Q: The target is an HPF/RaiA family ribosome-associated protein from Actinomadura: MPAIAPDELDIQFTTTKDVSREDVRRARENVARALAHAPRPVLFAKAALSVLHDPAVPRPYLVSFRVDLDGLPLNAHAAAASMQEAISLAGTRLRARVESTAHYKDTRTARR

The starting binder is a nanobody: DVQLVESGGGLVQPGGSLRLSCAASGRTFSIDAMGWFRQAPGKEREFIGAILWDDGITYYAVSEKGRFTISRDNSKNTLYLQMNSLRPEDTAVYYCAANIFFTGDTSDSAYDYWGQGTLVTVSS

Co-folded model of the target and the binder:
Amino acid sequence: MPAIAPDELDIQFTTTKDVSREDVRRARENVARALAHAPRPVLFAKAALSVLHDPAVPRPYLVSFRVDLDGLPLNAHAAAASMQEAISLAGTRLRARVESTAHYKDTRTARR
Amino acid sequence: DVQLVESGGGLVQPGGSLRLSCAASGRTFSIDAMGWFRQAPGKEREFIGAILWDDGITYYAVSEKGRFTISRDNSKNTLYLQMNSLRPEDTAVYYCAANIFFTGDTSDSAYDYWGQGTLVTVSS
């Protein structure tokens, strides 16, 4: 299966004001890596990088990834003490879910 | 698809407590966050709070004053809302909602799946 280059992946980003271009680049790379061996075509990918501005929240950096593997939605998220850590953890979680999908049979009955 | 079913609503006296439950079924592994909303008669639906499903981190609307607590039980795929010190103005239909892509947006348009709601009436 061919790897998806980061700049070839159509990812819709949603970011808060505090998110750097470097963090966006890291998130793009993490999503592309998680999808490198996806068992189905990637129809779209979305990424949200945000910072909560509540000082009572101990892990205010939030990352969410959502991908559609030919009609199968997969998502992963993480909260962390830094944006870099949240990106890395969410990417790891996304990859694990992609790999779990590859272990399931590709046969399903139609739903009413 | 994810199905959400709320329970636990009813009539309660001012100052009382009530715990709402929301059972999730279906493709629950795709849930990013679950949350609670309410809609009082003649008002827009308002956000109460939410929980990030994997991390268990909760956050509440800025207007929330600490009377409500959100929690979850992952083994049962169930979300809870504990409401204490209830007042007549808490009378509303309470909705459970879930999304598969959490952006921090607290509007109802950010949520993909909804329960049918459970009525809470606070009256003497």

How does it sit on the target?

A: All structures and binding effects here are computed predictions, not laboratory measurements. Numbering runs sequentially along each chain, without an antibody scheme.

The binder lies across the target's strands. In CDR1, S30 and D32 hydrogen-bond to target N75, and D32 also reaches target S64 and H77. In CDR2, L52 rests on target L62, while D55 forms a salt bridge with target R93. In CDR3, F101 lies against the sheet, and the F102 backbone bonds to target S64.

Q: Does R27K+F101V reduce the binder's affinity for the target?

A: Yes, predicted affinity falls sharply. Binder R27 only grazes target R108, but the F101 ring nestles among target K46, A47, A48, S64, F65 and R66. The variant has no reliable pose. Losing the ring is the likelier cause, though this trial cannot separate the substitutions.

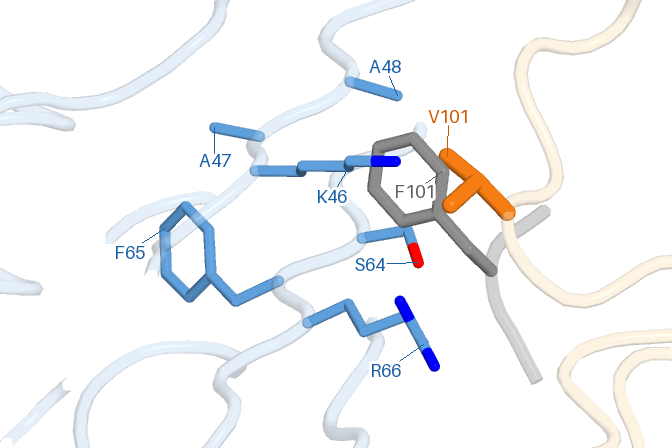
F101V is shown with the old side chain gray, the new one orange, and target residues, including K46, A48 and R66, blue. The close-ups each come from a single predicted structure, whose polar contacts are dashed; the description keeps to bonds found in a majority of the models.

Q: Is binding enhanced by F101N?

A: No, predicted binding is greatly diminished, with no dependable placement. Small, polar asparagine probably cannot replace the ring's broad contact with the target's alanines and the hydrocarbon stems of its K46 and R66.

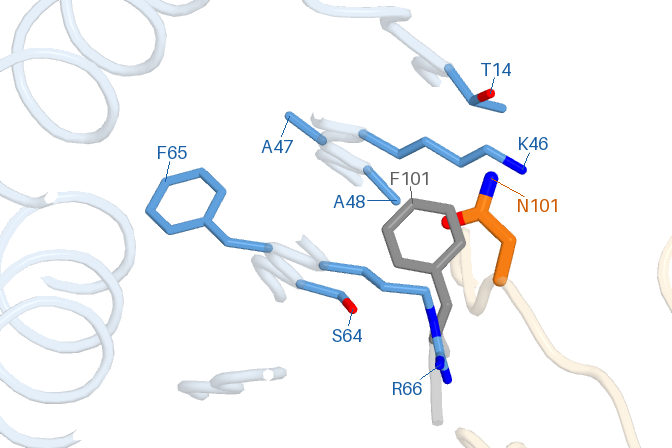
F101N is shown near target K46, A48, S64 and R66.

Q: Does F101N+T103R leave binding intact?

A: No, it severely impairs modelled binding and leaves the pose uncertain. Binder T103 ordinarily touches target A48, and a long, charged arginine there does not rescue F101N.

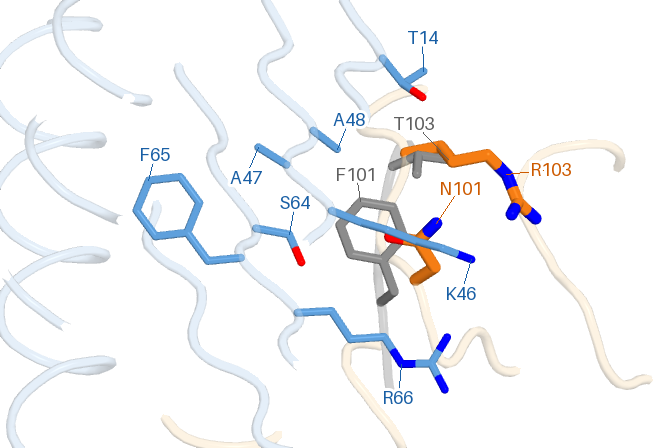
F101N+T103R is shown near target T14, A48 and R66.

Q: Does the F101L variant bind less or more avidly than the starting design?

A: Far less avidly, in the prediction, and it cannot be placed with confidence. Leucine is still hydrophobic, which suggests that this target patch also needs the breadth or flatness of a ring.

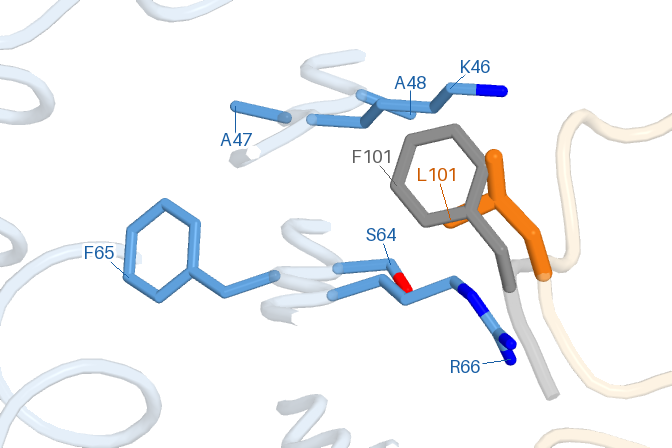
F101L is shown near target A48, F65 and R66.

Q: Does I57D reduce affinity?

A: Yes, it reduces predicted affinity. Binder I57 leans on target R59. Aspartate might seem a natural partner for arginine, but no trustworthy pose emerges. Nonpolar contact may matter more here than opposite charge.

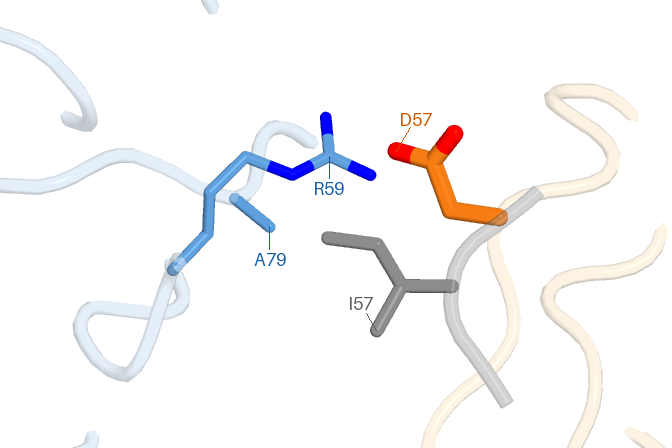
I57D is shown near target R59 and A79.

Q: Is binding enhanced by I100S?

A: Yes, computed binding is enhanced. Where isoleucine merely presses against target R66, serine hydrogen-bonds to it, and binder L52 gains contact with target A79. A small hydroxyl plausibly suits the arginine's polar end better. I100S is carried forward.

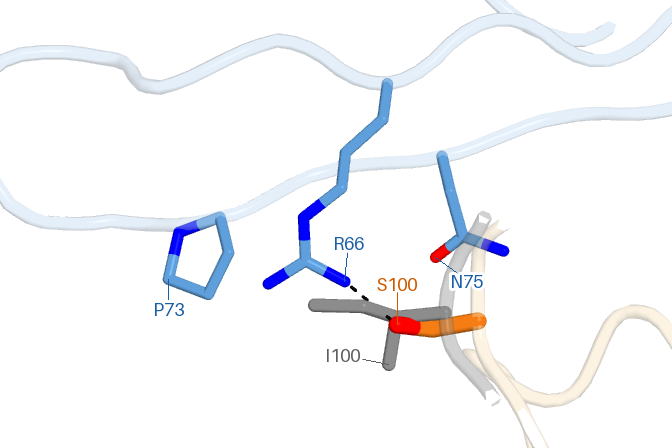
I100S is shown near target R66, P73 and N75.

Q: Does adding D55G leave binding intact?

A: Yes, predicted binding is essentially untouched. Binder D55 forms salt bridges with target R59 and R93 and bonds to the target's A79 backbone, whereas glycine makes no lasting contact. The binder shifts, its D32 settling against target N75 while losing a bond to target S64. That rearrangement may compensate. D55G is not kept.

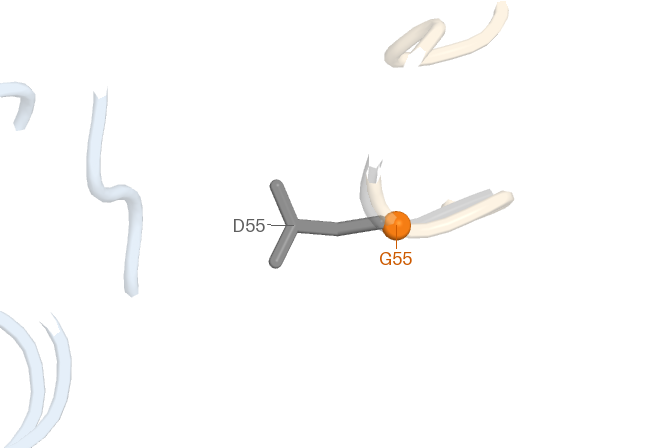
D55G is shown with the old binder laid onto the new pose.

Q: Does the F29I variant bind less or more avidly than the best design so far?

A: More avidly, as modelled. Binder F29 only brushes target R97, while isoleucine sits against it, perhaps because its compact, branched shape fits better beside the helix. F29I joins I100S.

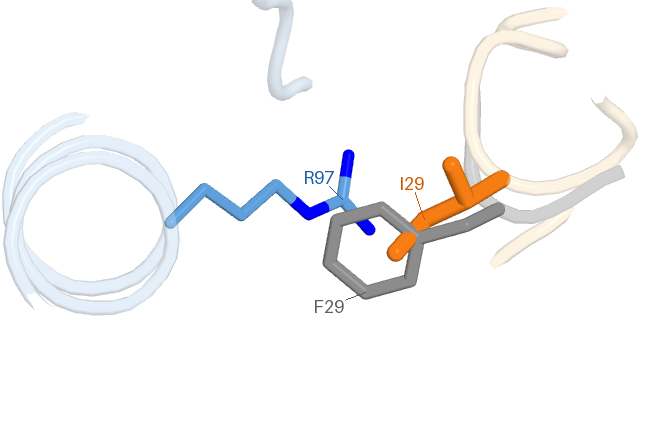
F29I is shown beside target R97.

Q: Does Y111F reduce affinity?

A: No, expected affinity stays about the same. Neither ring at binder position 111 steadily touches the target, so the hydroxyl appears dispensable, although contacts shuffle elsewhere. The best design so far is unchanged.

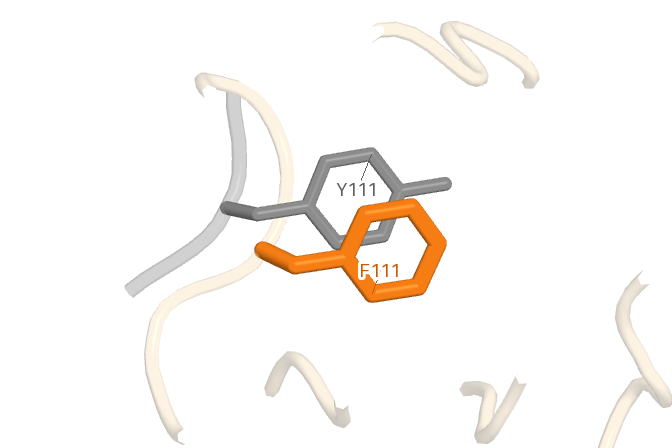
Y111F is shown with no target residue close enough to draw.

Q: Is binding enhanced by I29W?

A: No, it is predicted to diminish. Tryptophan meets target P73 instead of R97. Binder L52 also leaves target A79, and binder D55 loses its backbone bond with target R59. The bulky ring probably cannot fit where isoleucine does, and I29 stays.

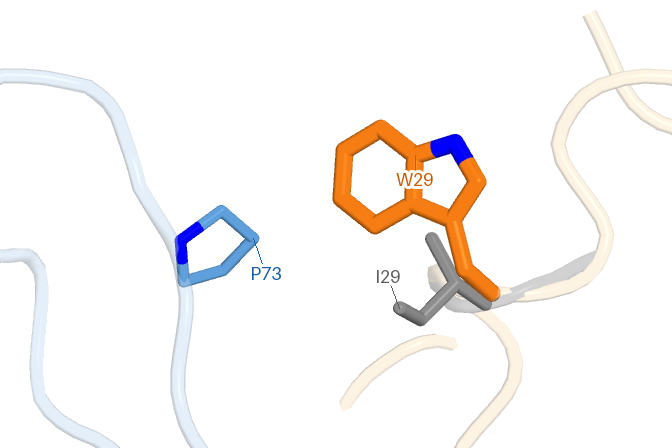
I29W is shown near target P73, with the old binder laid onto the new pose.

Q: Does D32G+D55G leave binding intact?

A: No, it badly impairs predicted binding. Binder D32's hydrogen bonds to target S64, N75 and H77 disappear, as do binder D55's salt bridges, and the glycines scarcely reach the target. Binder L52 and D54 lose contacts too. Removing both polar attachments may leave these loops too little to hold on with.

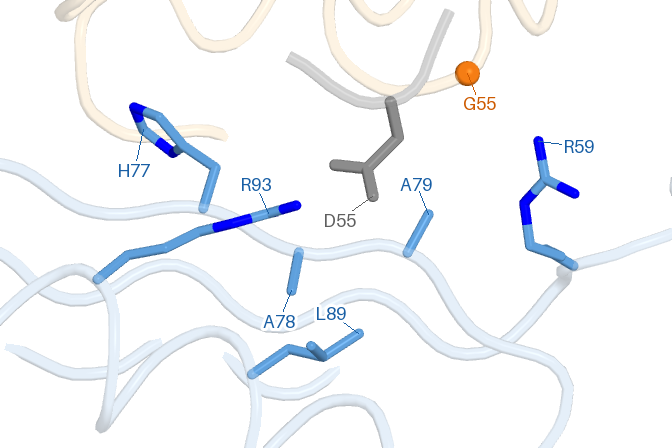
D55G is shown near target R59, H77, A79 and R93.

Q: Does the F101P variant bind less or more avidly than the best design so far?

A: Much less avidly, by prediction, with no credible pose. Proline removes the ring covering target A48 and its neighbours. It also constrains the backbone, which could disturb the adjacent bond from binder F102 to target S64.

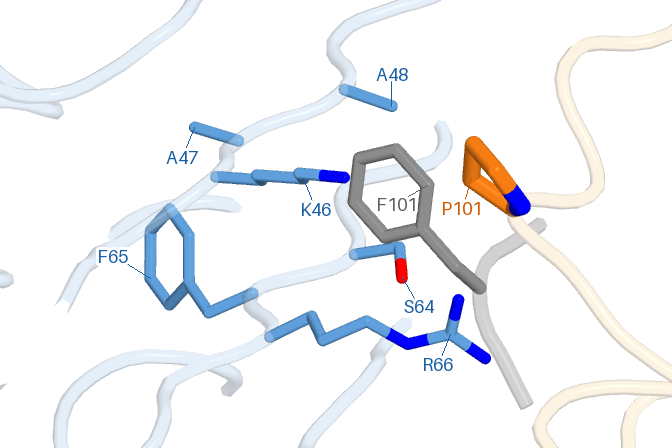
F101P is shown near target K46, A48 and S64.

Q: Does D55G+Y111F reduce affinity?

A: No, computed affinity stays roughly as it is. Binder position 55 loses its contacts, and 111 still has no steady ones. The pose shifts, giving up CDR1 bonds to target S64 and N75. In possible compensation, binder V62 meets target D54, and binder S100 gains a backbone bond with target R66. The pair is not kept.

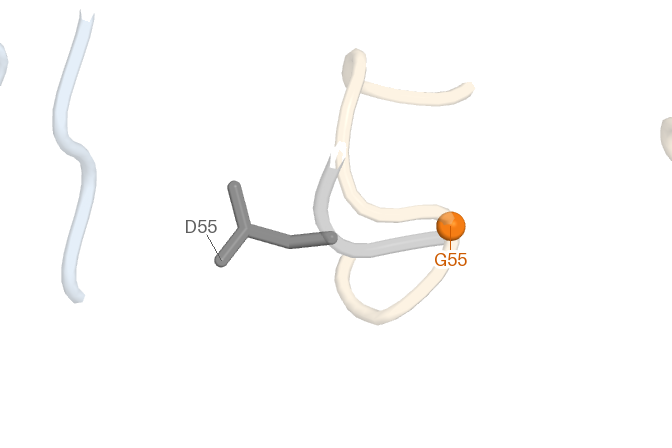
D55G is shown with the old binder overlaid on the new pose.

Q: Is binding enhanced by D32G+Y111F?

A: Yes, it is enhanced in the prediction, and both are carried forward. Binder G32 gives up the aspartate's hydrogen bonds and only skims target H77, while binder F111 stays off the interface. However, binder L52, Y59 and F101 gain contacts with target L62, V57 and F65, respectively. Glycine may let the loops settle closer, but D32G is untested alone, so the gain belongs to the pair.

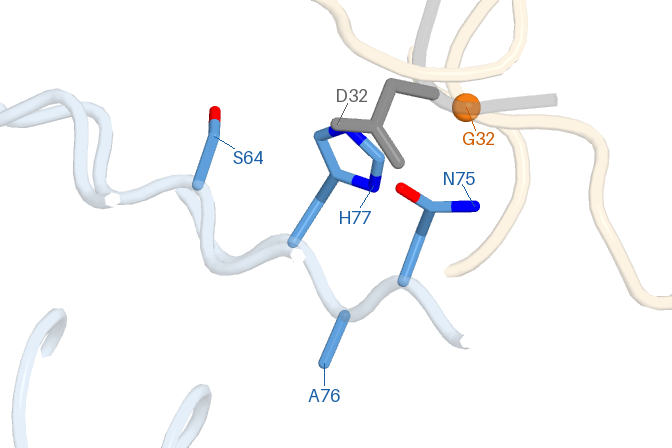
D32G is shown near target S64, N75 and H77.

Q: Does D55G leave binding intact in this design?

A: No, it strongly impairs modelled binding. The links to target R93 and the A79 backbone vanish, leaving a faint touch on target R59. Binder R27, L52 and F102 also lose contacts. D55G is tolerated whenever the binder has D32 and costly whenever it has G32, suggesting that it needs at least one of these aspartates.

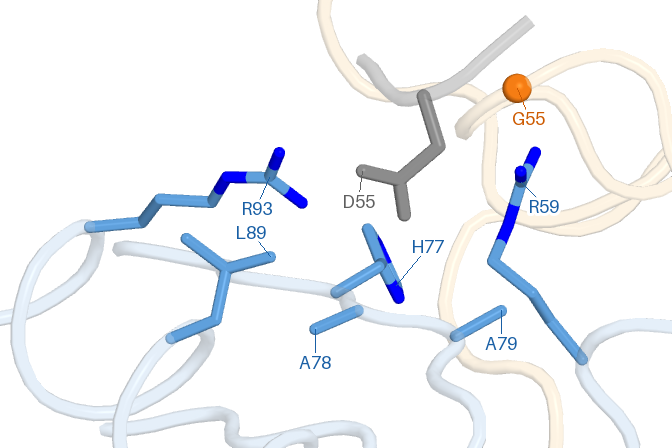
D55G is shown near target R59, A79 and R93.

Q: Does the N99I variant bind less or more avidly than the best design so far?

A: About equally avidly, as predicted. Neither side chain holds a target contact, so the added hydrophobic surface presumably has no partner. Binder R27 loses its bond to the backbone of target P73, and N99I is not adopted.

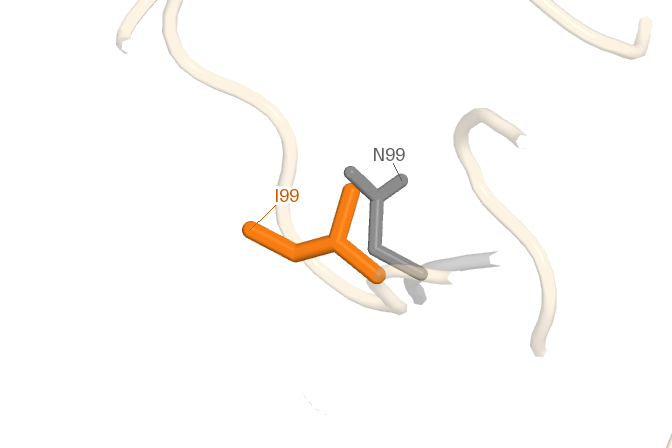
N99I is shown with no target residue close enough to draw.

Q: Does I57L+F101V reduce affinity?

A: Yes, predicted affinity drops steeply. Binder L57 touches target R59 as isoleucine does, but V101 retains only target R66 from the ring's broad patch. Binder F102 loses its bond to target S64, and binder L52 parts from target L62 and H77. Valine is the likelier cause, given the other F101 variants, though it is not isolated.

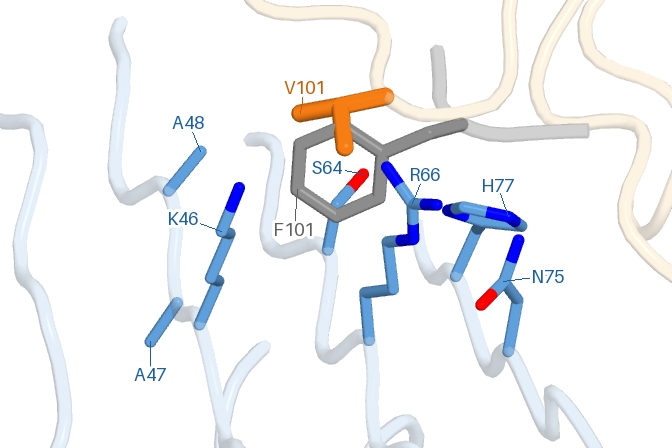
F101V is shown near target K46, A48, S64 and R66.

Q: Is binding enhanced by Y59W?

A: No, expected binding is diminished. Binder Y59 rests on target L52 and V57, whereas tryptophan keeps only the former. Binder L52 also loses target H77. The larger ring may fit less well, but binder D55 gains contacts, so the explanation is incomplete.

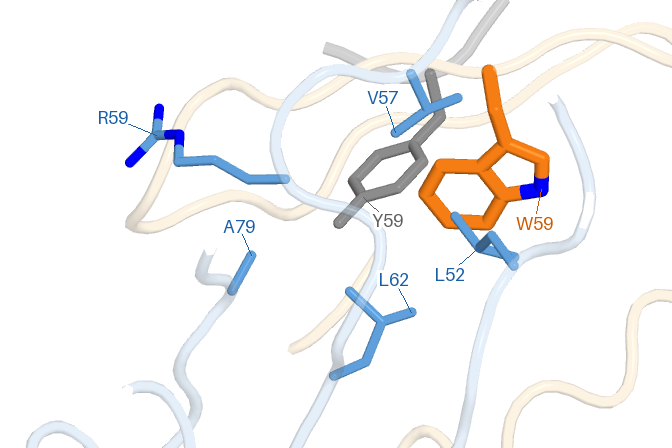
Y59W is shown near target L52, V57 and R59.

Q: Which design is best overall?

A: The one carrying F29I+D32G+I100S+Y111F, which has a confidently modelled interface and is predicted to bind far better than the start: DVQLVESGGGLVQPGGSLRLSCAASGRTISIGAMGWFRQAPGKEREFIGAILWDDGITYYAVSEKGRFTISRDNSKNTLYLQMNSLRPEDTAVYYCAANSFFTGDTSDSAFDYWGQGTLVTVSS

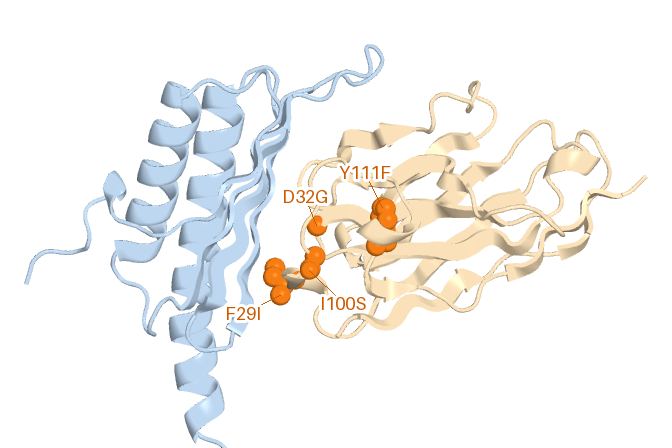
The final complex is shown with the target pale blue, the binder pale orange, and side chains that differ from the start as orange spheres.

Q: What does this target want from a binder?

A: The predictions favor phenylalanine at binder position 101, spread over target K46, A48, S64, F65 and R66. Beside it, they favor a small polar side chain, S100, bonding to target R66. Binder F102 adds backbone bonds to target S64 and H77, and binder T103 to target S50.

In CDR2, they favor nonpolar contact from I57 to target R59, and tyrosine at 59 against target L52 and V57. Binder L52 covers target L62, H77 and A79, while the acidic binder residues D54 and D55 pair with target R97 and R93 on the helix. In CDR1, they prefer isoleucine at 29 to either aromatic tried, and glycine at 32 when accompanied by D55 and F111.

They argue against replacing the binder's F101 with aliphatic or polar residues or proline, putting aspartate at 57, using tryptophan at 29 or 59, and removing D32 and D55 together.